The starting design is a nanobody modelled against acyl-CoA-binding protein homolog 3 from Caenorhabditis elegans, where it sits across a largely helical surface. All the structures and binding effects described here are computed, and would need experiments to confirm them.

Target sequence: MSLQEKFDAAVEIIQKLPKTGPVATSNDQKLTFYSLFKQASIGDVNTDRPGIFSIIERKKWDSWKELEGVSQDEAKERYIKALNDMFDKIAEELDVAAWLEQIDPVIKTNLALIGK

Starting binder sequence: QVQLVETGGGLVQPGGSLRLSCTASGFVFLYADMNWVRQAPGKGLEWLSGIDSIFGETYYADSVKGRFTISRDNAKNTLYLQMNSLQPDDTAVYFCAKNEYDGGVDEGVNFDGLYWGQGTQVTVSS

Predicted starting complex, target first:
């Protein structure tokens, strides 16, 4: 599979995660995935920093700005790695194979596609 | 291309409830800030509510706060608006809208920076 196809598969895994359950992203992980997605999809920030009253939007922009200079392909690789690292950590405490049988099968399929 | 399809509108009596849905395609819904906007007959556009893509933080116009609830289901590419205690002045076309850029989901949203659906009619009448 191409890097783009693996990246798209990884994004779909995050999108399809159940709202509740043992596999969830922390707020810091959400910013990490968001910033890598923006760098992978667009490249370097191409907008001005939001105003000081837009606290959440500034956090999002600042996390994307920190990736300035990272290539789009490197950002895709880092997105996939961050997802794999998350599942490696979860596997320490959760029977992931059993969990995968309870949820949308696209997650299991896409984990296999990215080499998990 | 961005596509937003609103459903769930209709005729309801004062005090009633409706749940609007918006199905999204053509973009990664997970990372999009989403909004509800309405236009009453002969009136301008009114921003009602927004939900942040990352943290799920919700924002409401004073006119609907406490009565309307925005939510999203990323797995289904769907945005929702639960509308309770509807009154005749809530009669409008309701639009699902996506931010073109990361511009915020509060009252300061730039209407020119949104992608729009076709809307769904909500009529509140006895």
């Amino acid at each position: 599979m191409s890097l783009q196809e693996k990246f798209d598969a990884a994004v779909e895994i995050i999108q399809k995660l159940p709202k509740t359950g043992p596999v969830a992203t922390s707020n810091d992980q959400k910013l990490t995935f968001y910033s890598l997605f923006k760098q992978a999809s667009i490249g370097d920030v191409n907008t001005d920093r939001p105003g000081i009253f837009s606290i959440i939007e500034r956090k999002k922009w600042d996390s994307w700005k920190e990736l300035e200079g990272v290539s789009q392909d490197e950002a895709k690789e880092r997105y996939i790695k961050a997802l794999n690292d998350m599942f490696d950590k979860i596997a320490e405490e959760l029977d992931v194979a059993a969990w995968l049988e309870q949820i949308d099968p696209v997650i299991k399929t896409n984990l296999a596609l990215i080499g998990k | 291309q961005v596509q937003l399809v609103e459903t769930g509108g209709g005729l309801v009596q004062p005090g009633g409830s409706l749940r609007l849905s918006c199905t999204a395609s053509g973009f990664v819904f997970l990372y999009a800030d989403m909004n509800w906007v309405r236009q009453a007959p002969g009136k301008g556009l009114e921003w009602l509510s927004g939900i942040d893509s990352i943290f799920g933080e919700t924002y409401y116009a004073d006119s609907v706060k406490g009565r309307f609830t925005i939510s999203r289901d990323n797995a289904k590419n769907t945005l929702y608006l639960q509308m309770n205690s509807l009154q005749p002045d809530d009669t409008a076309v309701y639009f699902c809208a996506k931010n073109e850029y990361d511009g915020g989901v509060d009252e300061g949203v730039n209407f020119d920076g949104l992608y729009w659906g076709q809307g769904t009619q909500v009529t509140v009448s006895s």

Residues are numbered sequentially along each chain, without an antibody numbering scheme. The binder's CDR1 loop lies against the target's I14, Q15 and an aromatic patch of F33, Y34 and F37. CDR2 covers the target's N27, K30, L31, I56 and K60, while CDR3 reaches its Y34 and K38. The framework adds hydrogen bonds to target Q15, K16 and K19. Every replacement below is made in the binder.

Binder Y31 rests against target F33, Y34 and F37 and hydrogen-bonds to target Y79. What does Y31->F do?

It is predicted to weaken binding relative to the start and is not kept. Phenylalanine still fits among the aromatic residues and touches target Y79, but it has no hydroxyl to bond with it. That missing hydrogen bond is the likely cost.

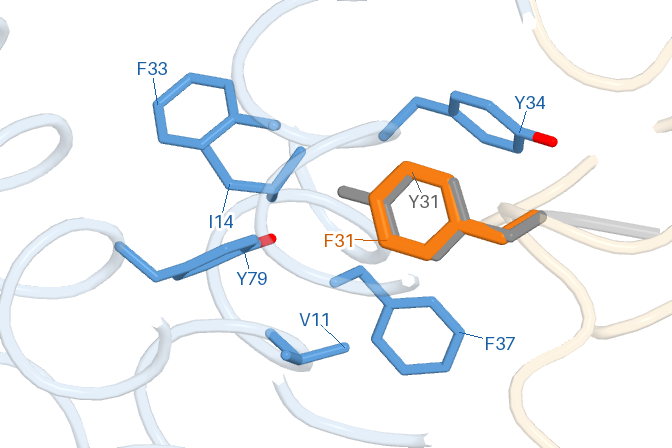
Y31->F, with the old side chain in gray, the new one in orange, and target residues including F33, Y34, F37 and Y79 in blue. Dashes in these pictures mark polar contacts in a single prediction; the text counts only contacts that most of the models share.

The binder's E57 lies against the target's hydrophobic I56. How does a design with E57->M fare?

The result is a large predicted loss, so the start remains the best design so far. The binder has no reliable modelled placement, which leaves methionine's contacts unknown. The negative charge may matter near this lysine-rich surface, but the original contact does not explain the result.

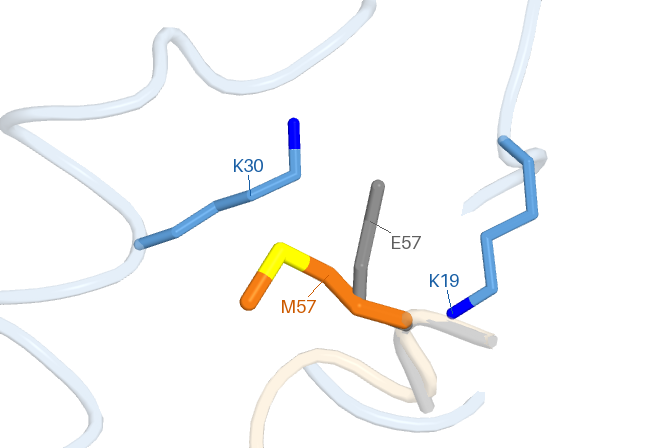
E57->M near target K19 and K30, with the old binder laid onto the new pose.

Binder D52 forms a salt bridge with target K60 but also sits near the like charge of target E57. What follows from D52->S?

This is expected to hurt greatly, and D52 stays. Serine only grazes those target residues, and binder I54 also loses its contact with K60. New backbone hydrogen bonds appear in CDR3, but apparently neither they nor the relief from repulsion make up for the salt bridge.

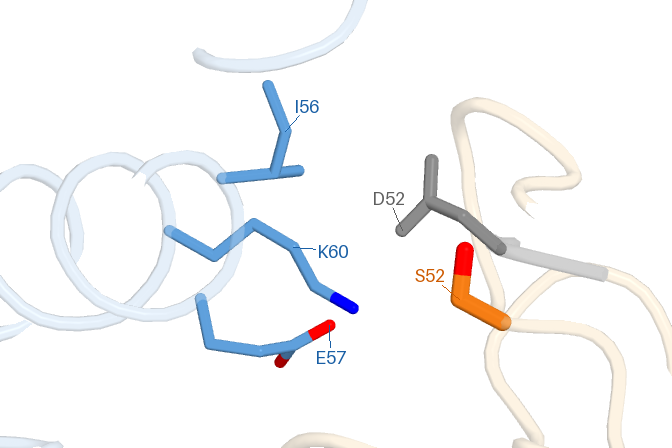
D52->S beside target I56, E57 and K60.

Binder D33 likewise pairs with target K60 while lying close to target E57. What is the effect of lengthening it with D33->E?

The replacement is predicted to destabilize the complex severely and is dropped. Both the salt bridge and the repulsion persist, while packing against target I56 and K16 is lost elsewhere. A longer acid probably nudges the binder out of position without resolving the charge conflict.

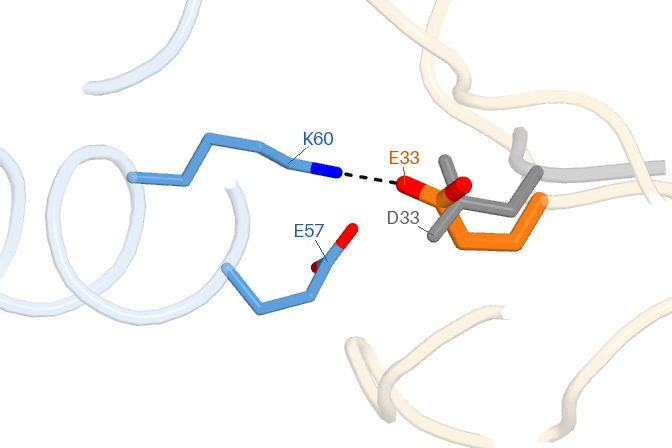
D33->E beside target E57 and K60.

Binder F55 leans on target N27, L31 and I56. Does adding a hydroxyl through F55->Y matter?

Predicted binding is about the same, so F55 is retained. Tyrosine still meets target N27 and I56, though it lets go of L31. This suggests that the position has room for a polar group.

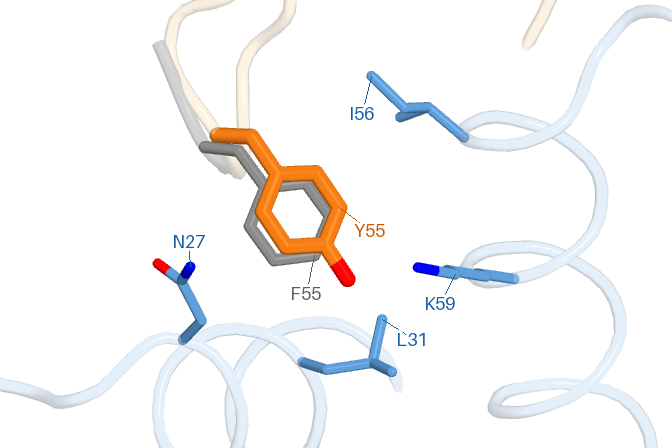
F55->Y among target N27, L31, I56 and K59.

Binder I54 nestles against target K30, Y34 and K60. What happens with I54->E?

Binding is predicted to weaken sharply, and the start still stands. The modelled arrangement is too uncertain to assign contacts. A plausible reading is that isoleucine uses the tyrosine ring and the hydrocarbon stems of the lysines, a poor setting for a carboxylate despite the positive charges nearby.

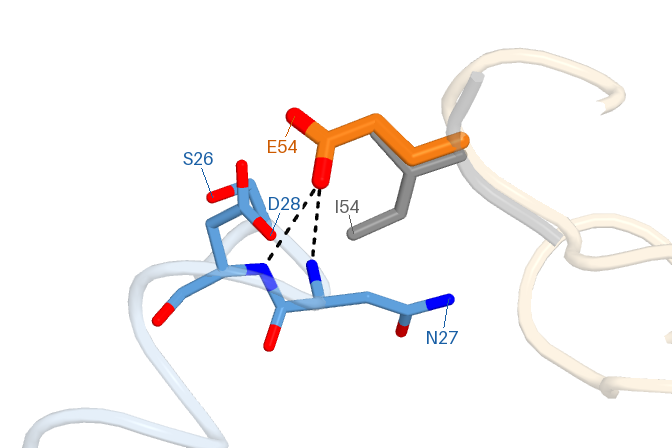
I54->E near target S26, N27 and D28, with the old binder laid onto the new pose.

In CDR3, binder G104 only brushes target E57. How does G104->P compare with the start?

It gives a slight predicted gain and is carried forward in the best design so far. Proline makes only glancing contact with target S54 and E57, so new packing hardly accounts for this. Its ring restricts the backbone and may help hold the loop in a suitable shape.

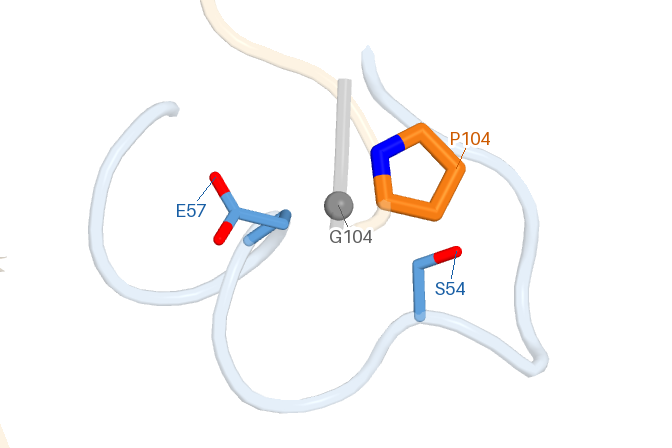
G104->P beside target S54 and E57.

With P104 in place, binder Y31 touches target F33, Y34, F37 and Y79 and keeps its hydrogen bond to Y79. What comes of Y31->V?

A large loss is predicted, so tyrosine stays. No dependable pose emerges for this design. Valine is hydrophobic, but it is probably too short to fill the space among the target's rings, and its side chain cannot form the hydrogen bond.

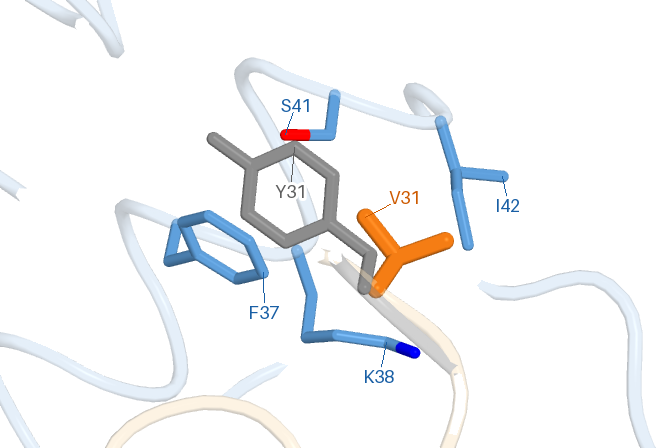
Y31->V near target F37, K38, S41 and I42, with the old binder laid onto the new pose.

Binder G56, in CDR2, has no consistent contact with the target. What might G56->D change?

It is expected to help slightly, and it joins P104 in the best design so far. Aspartate just reaches target K19, and the neighboring binder F55 picks up contact with target K60. A loose attraction to the lysine or a small adjustment of the loop could be responsible.

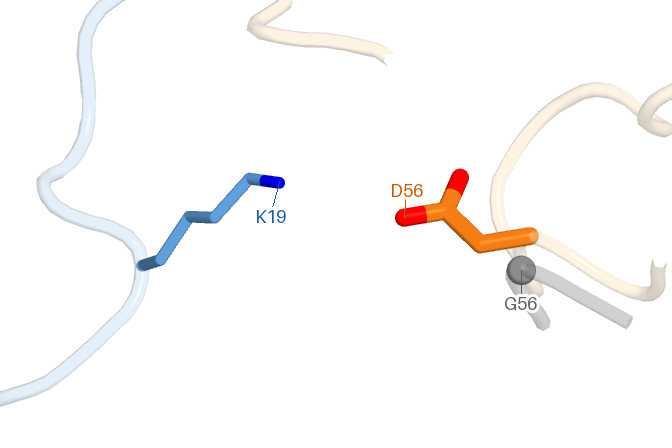
G56->D beside target K19.

Binder F55 now contacts target N27, K30, L31, I56 and K60. How does the complex respond to F55->E?

Its predicted stability is essentially unchanged, and the replacement is not adopted. Glutamate keeps contact with target N27 and I56 and forms a salt bridge with target K59. That may offset the reduced packing and the loss of other links, including binder D52's salt bridge and backbone hydrogen bonds to target Q15.

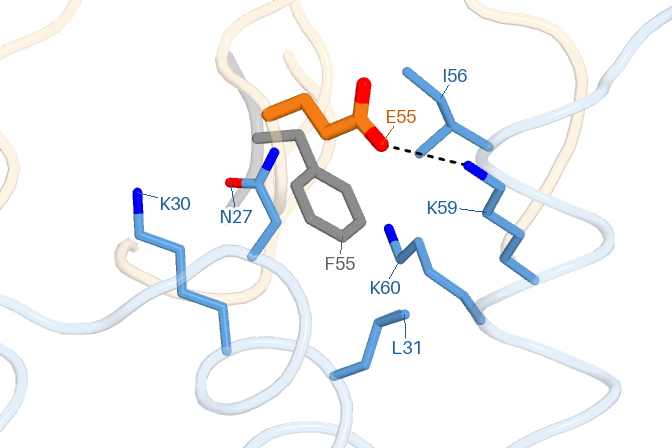
F55->E among target N27, K30, L31, I56, K59 and K60.

Binder S53 hydrogen-bonds to target K60. What does removing its side chain through S53->G do?

There is little predicted change, and serine remains. Glycine scarcely reaches target K60 and the hydrogen bond is gone. That bond seems to contribute little, perhaps because the lysine has other partners in binder D33 and D52.

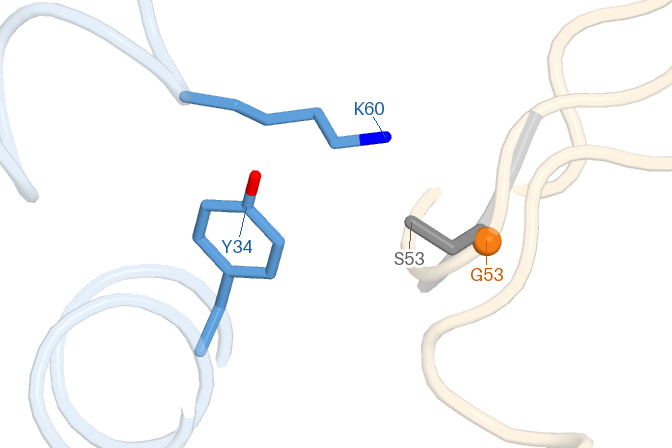
S53->G beside target Y34 and K60.

Binder I54 still sits against target K30, Y34 and K60. How does I54->E fare in a design that carries G104->P + G56->D?

It is predicted to weaken binding here too and is set aside. The binder takes a different pose, with glutamate against target Y34 and F37. The shift fits the idea that the original site prefers a nonpolar side chain.

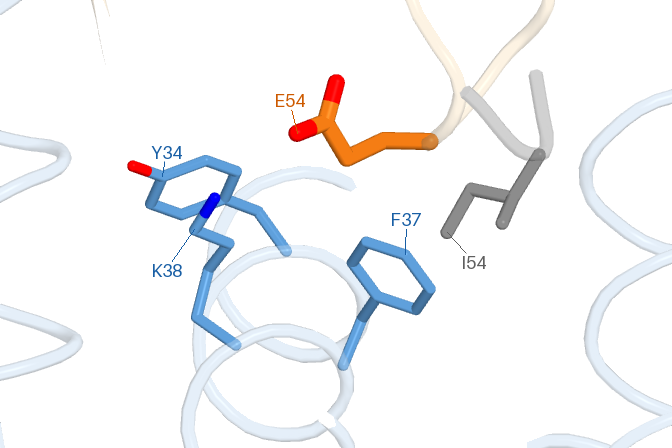
I54->E near target Y34, F37 and K38, with the old binder laid onto the new pose.

Binder L30 lies along target I14 and Q15, with a backbone hydrogen bond to Q15. Does L30->I make a difference?

The design is predicted to bind about as well as the best design so far, which keeps leucine. Isoleucine reproduces both the packing and the hydrogen bond, so the site appears indifferent to where this side chain branches.

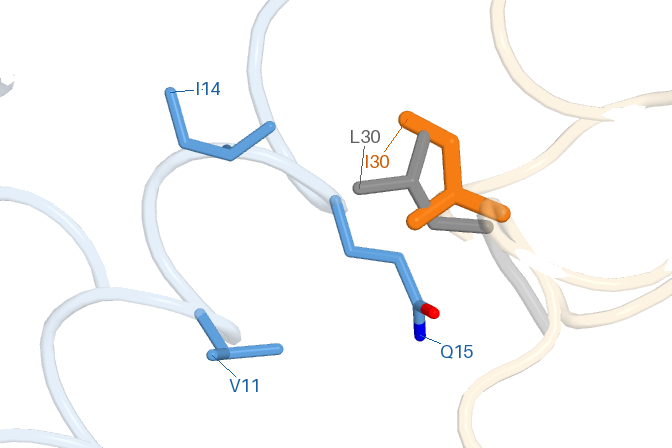
L30->I beside target V11, I14 and Q15.

Binder E107, in CDR3, makes no lasting contact with the target. What is the outcome of E107->P?

This replacement is predicted to destabilize the complex and is left out. Proline makes no lasting contact either, but elsewhere the backbone hydrogen bonds from binder F29 and A75 to target Q15 disappear. The effect is presumably indirect, arising from an altered loop shape or the missing negative charge.

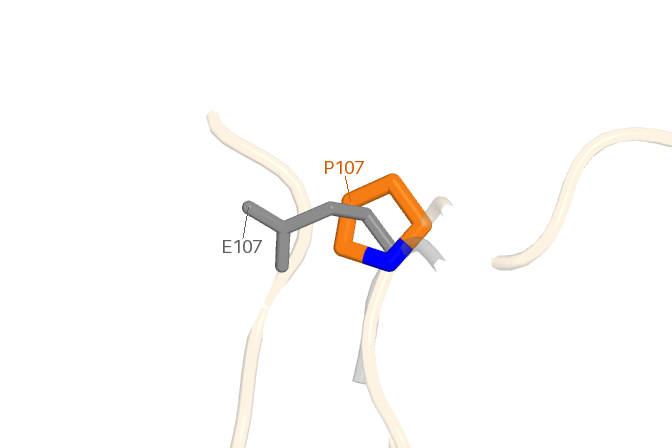
E107->P, with no target residue close enough to be drawn.

Binder Y31 still fits against target F33, Y34 and F37 and bonds to target Y79. What about the larger ring system of Y31->W?

Tryptophan is expected to hurt substantially, and Y31 is kept. It contacts the same aromatic patch but lacks the bond to target Y79, and binder D52 loses its salt bridge to target K60. Taken with phenylalanine and valine, this suggests that the site depends on both the size of tyrosine and its hydroxyl.

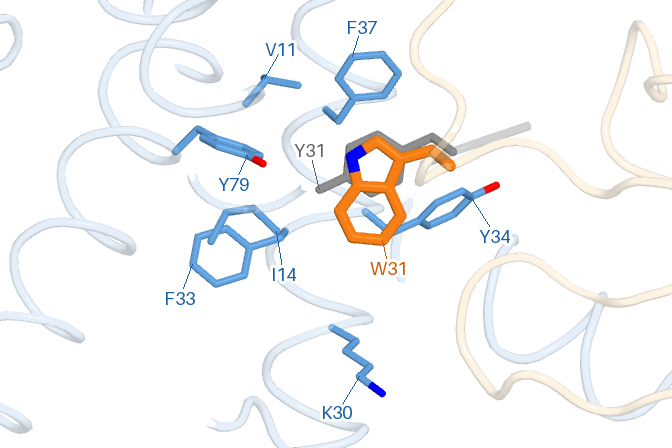
Y31->W among target residues including F33, Y34, F37 and Y79.

Binder D33 retains its salt bridge to target K60 and its closeness to the negative target E57. What does D33->N bring?

It is predicted to strengthen binding and is carried forward with P104 and D56. Asparagine hydrogen-bonds to both E57 and K60 on the target. The likely reason is that a neutral amide of similar size turns a repelling neighbor into a partner, whereas glutamate kept the charge and added length.

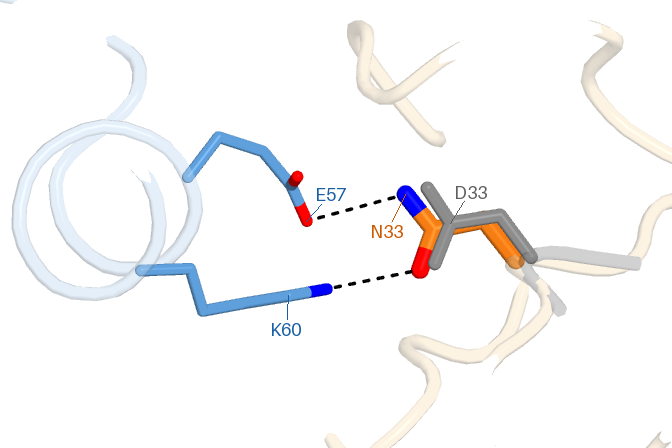
D33->N beside target E57 and K60.

With N33 present, binder S53 still hydrogen-bonds to target K60. How does S53->D turn out?

Neither a gain nor a loss of note is predicted, so S53 stays. Aspartate touches target Y34 and forms a salt bridge with target K60, while binder D52 loses its own bridge to that lysine. The neighboring acids appear simply to trade roles.

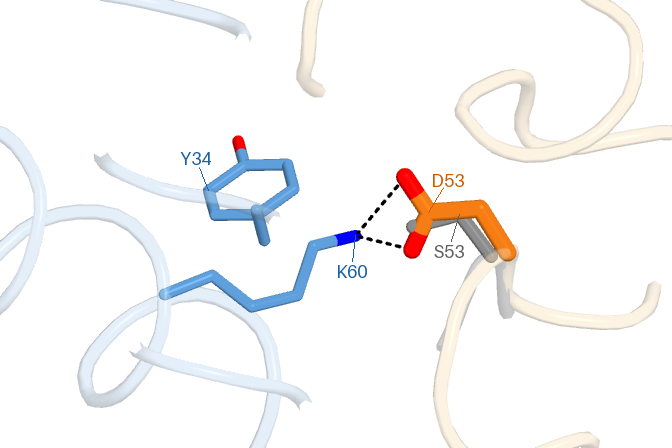
S53->D beside target Y34 and K60.

Binder L30 keeps its packing with target I14 and Q15 and its backbone bond to Q15. What does L30->I do alongside N33?

Once more, predicted binding holds about level and leucine is retained. Isoleucine preserves the same contacts, supporting the view that either side chain suits this spot.

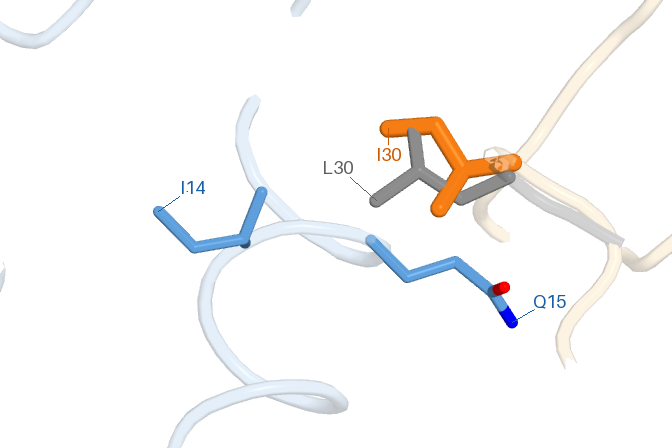
L30->I beside target I14 and Q15.

Binder S53 offers its small hydroxyl group to target K60. What happens when S53->Y puts that group on a ring?

The predicted loss is large, and the replacement is discarded. Tyrosine lies against target K30 and gives up the bond to K60. Binder D56 gains a salt bridge to target K30, but binder D52 loses its bridge and F55 leaves target K30 and L31. Since glycine and aspartate are tolerated here, bulk that rearranges CDR2 is the probable cause.

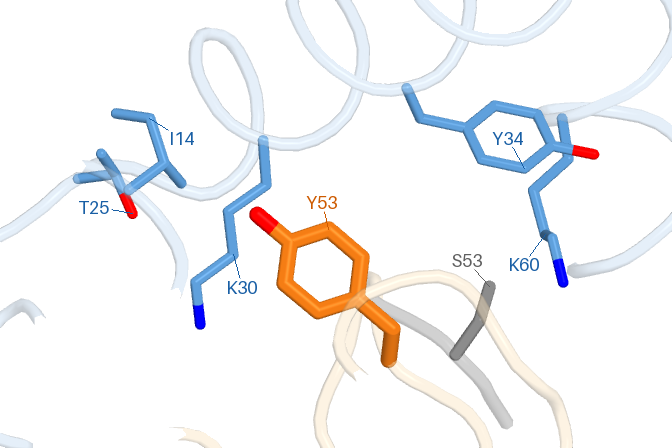
S53->Y among target I14, T25, K30, Y34 and K60.

The best design overall carries D33->N + G56->D + G104->P. Together these replacements are predicted to strengthen binding greatly over the start, and the interface is modelled with confidence.

Final binder sequence: QVQLVETGGGLVQPGGSLRLSCTASGFVFLYANMNWVRQAPGKGLEWLSGIDSIFDETYYADSVKGRFTISRDNAKNTLYLQMNSLQPDDTAVYFCAKNEYDGPVDEGVNFDGLYWGQGTQVTVSS

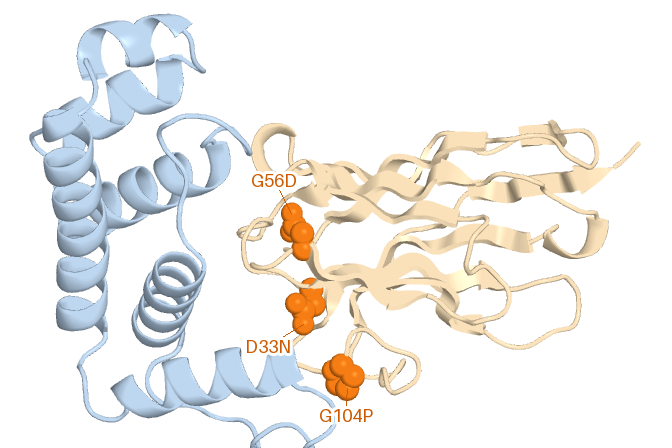
The whole final complex, with the target in pale blue, the binder in pale orange, and the side chains from D33->N + G56->D + G104->P as orange spheres.

The predictions favor a binder anchored by tyrosine at position 31, with its ring against target F33, Y34 and F37 and its hydroxyl reaching target Y79. Beside it, leucine or isoleucine at binder position 30 covers target I14 and Q15. A nonpolar side chain at binder position 54 also appears central, with isoleucine ending up against target K30, L31 and Y34. Framework hydrogen bonds and the salt bridge from binder D102 to target K38 extend the interface, though no replacement tests them directly.

Facing the target's E57 and K60, the predictions favor a short neutral amide at binder position 33 and an aspartate retained at 52. Binder position 53 suits small residues, while 55 accepts phenylalanine, tyrosine or glutamate. At the margins, aspartate at 56 and proline at 104 each offer a slight predicted gain.

The binder changes to avoid, on these predictions, are removing the hydroxyl or altering the size of Y31, lengthening the acid at 33, adding bulk at 53 and putting an acid at 54. They also disfavor exchanging the binder's acids at 52, 57 and 107 for serine, methionine and proline, respectively.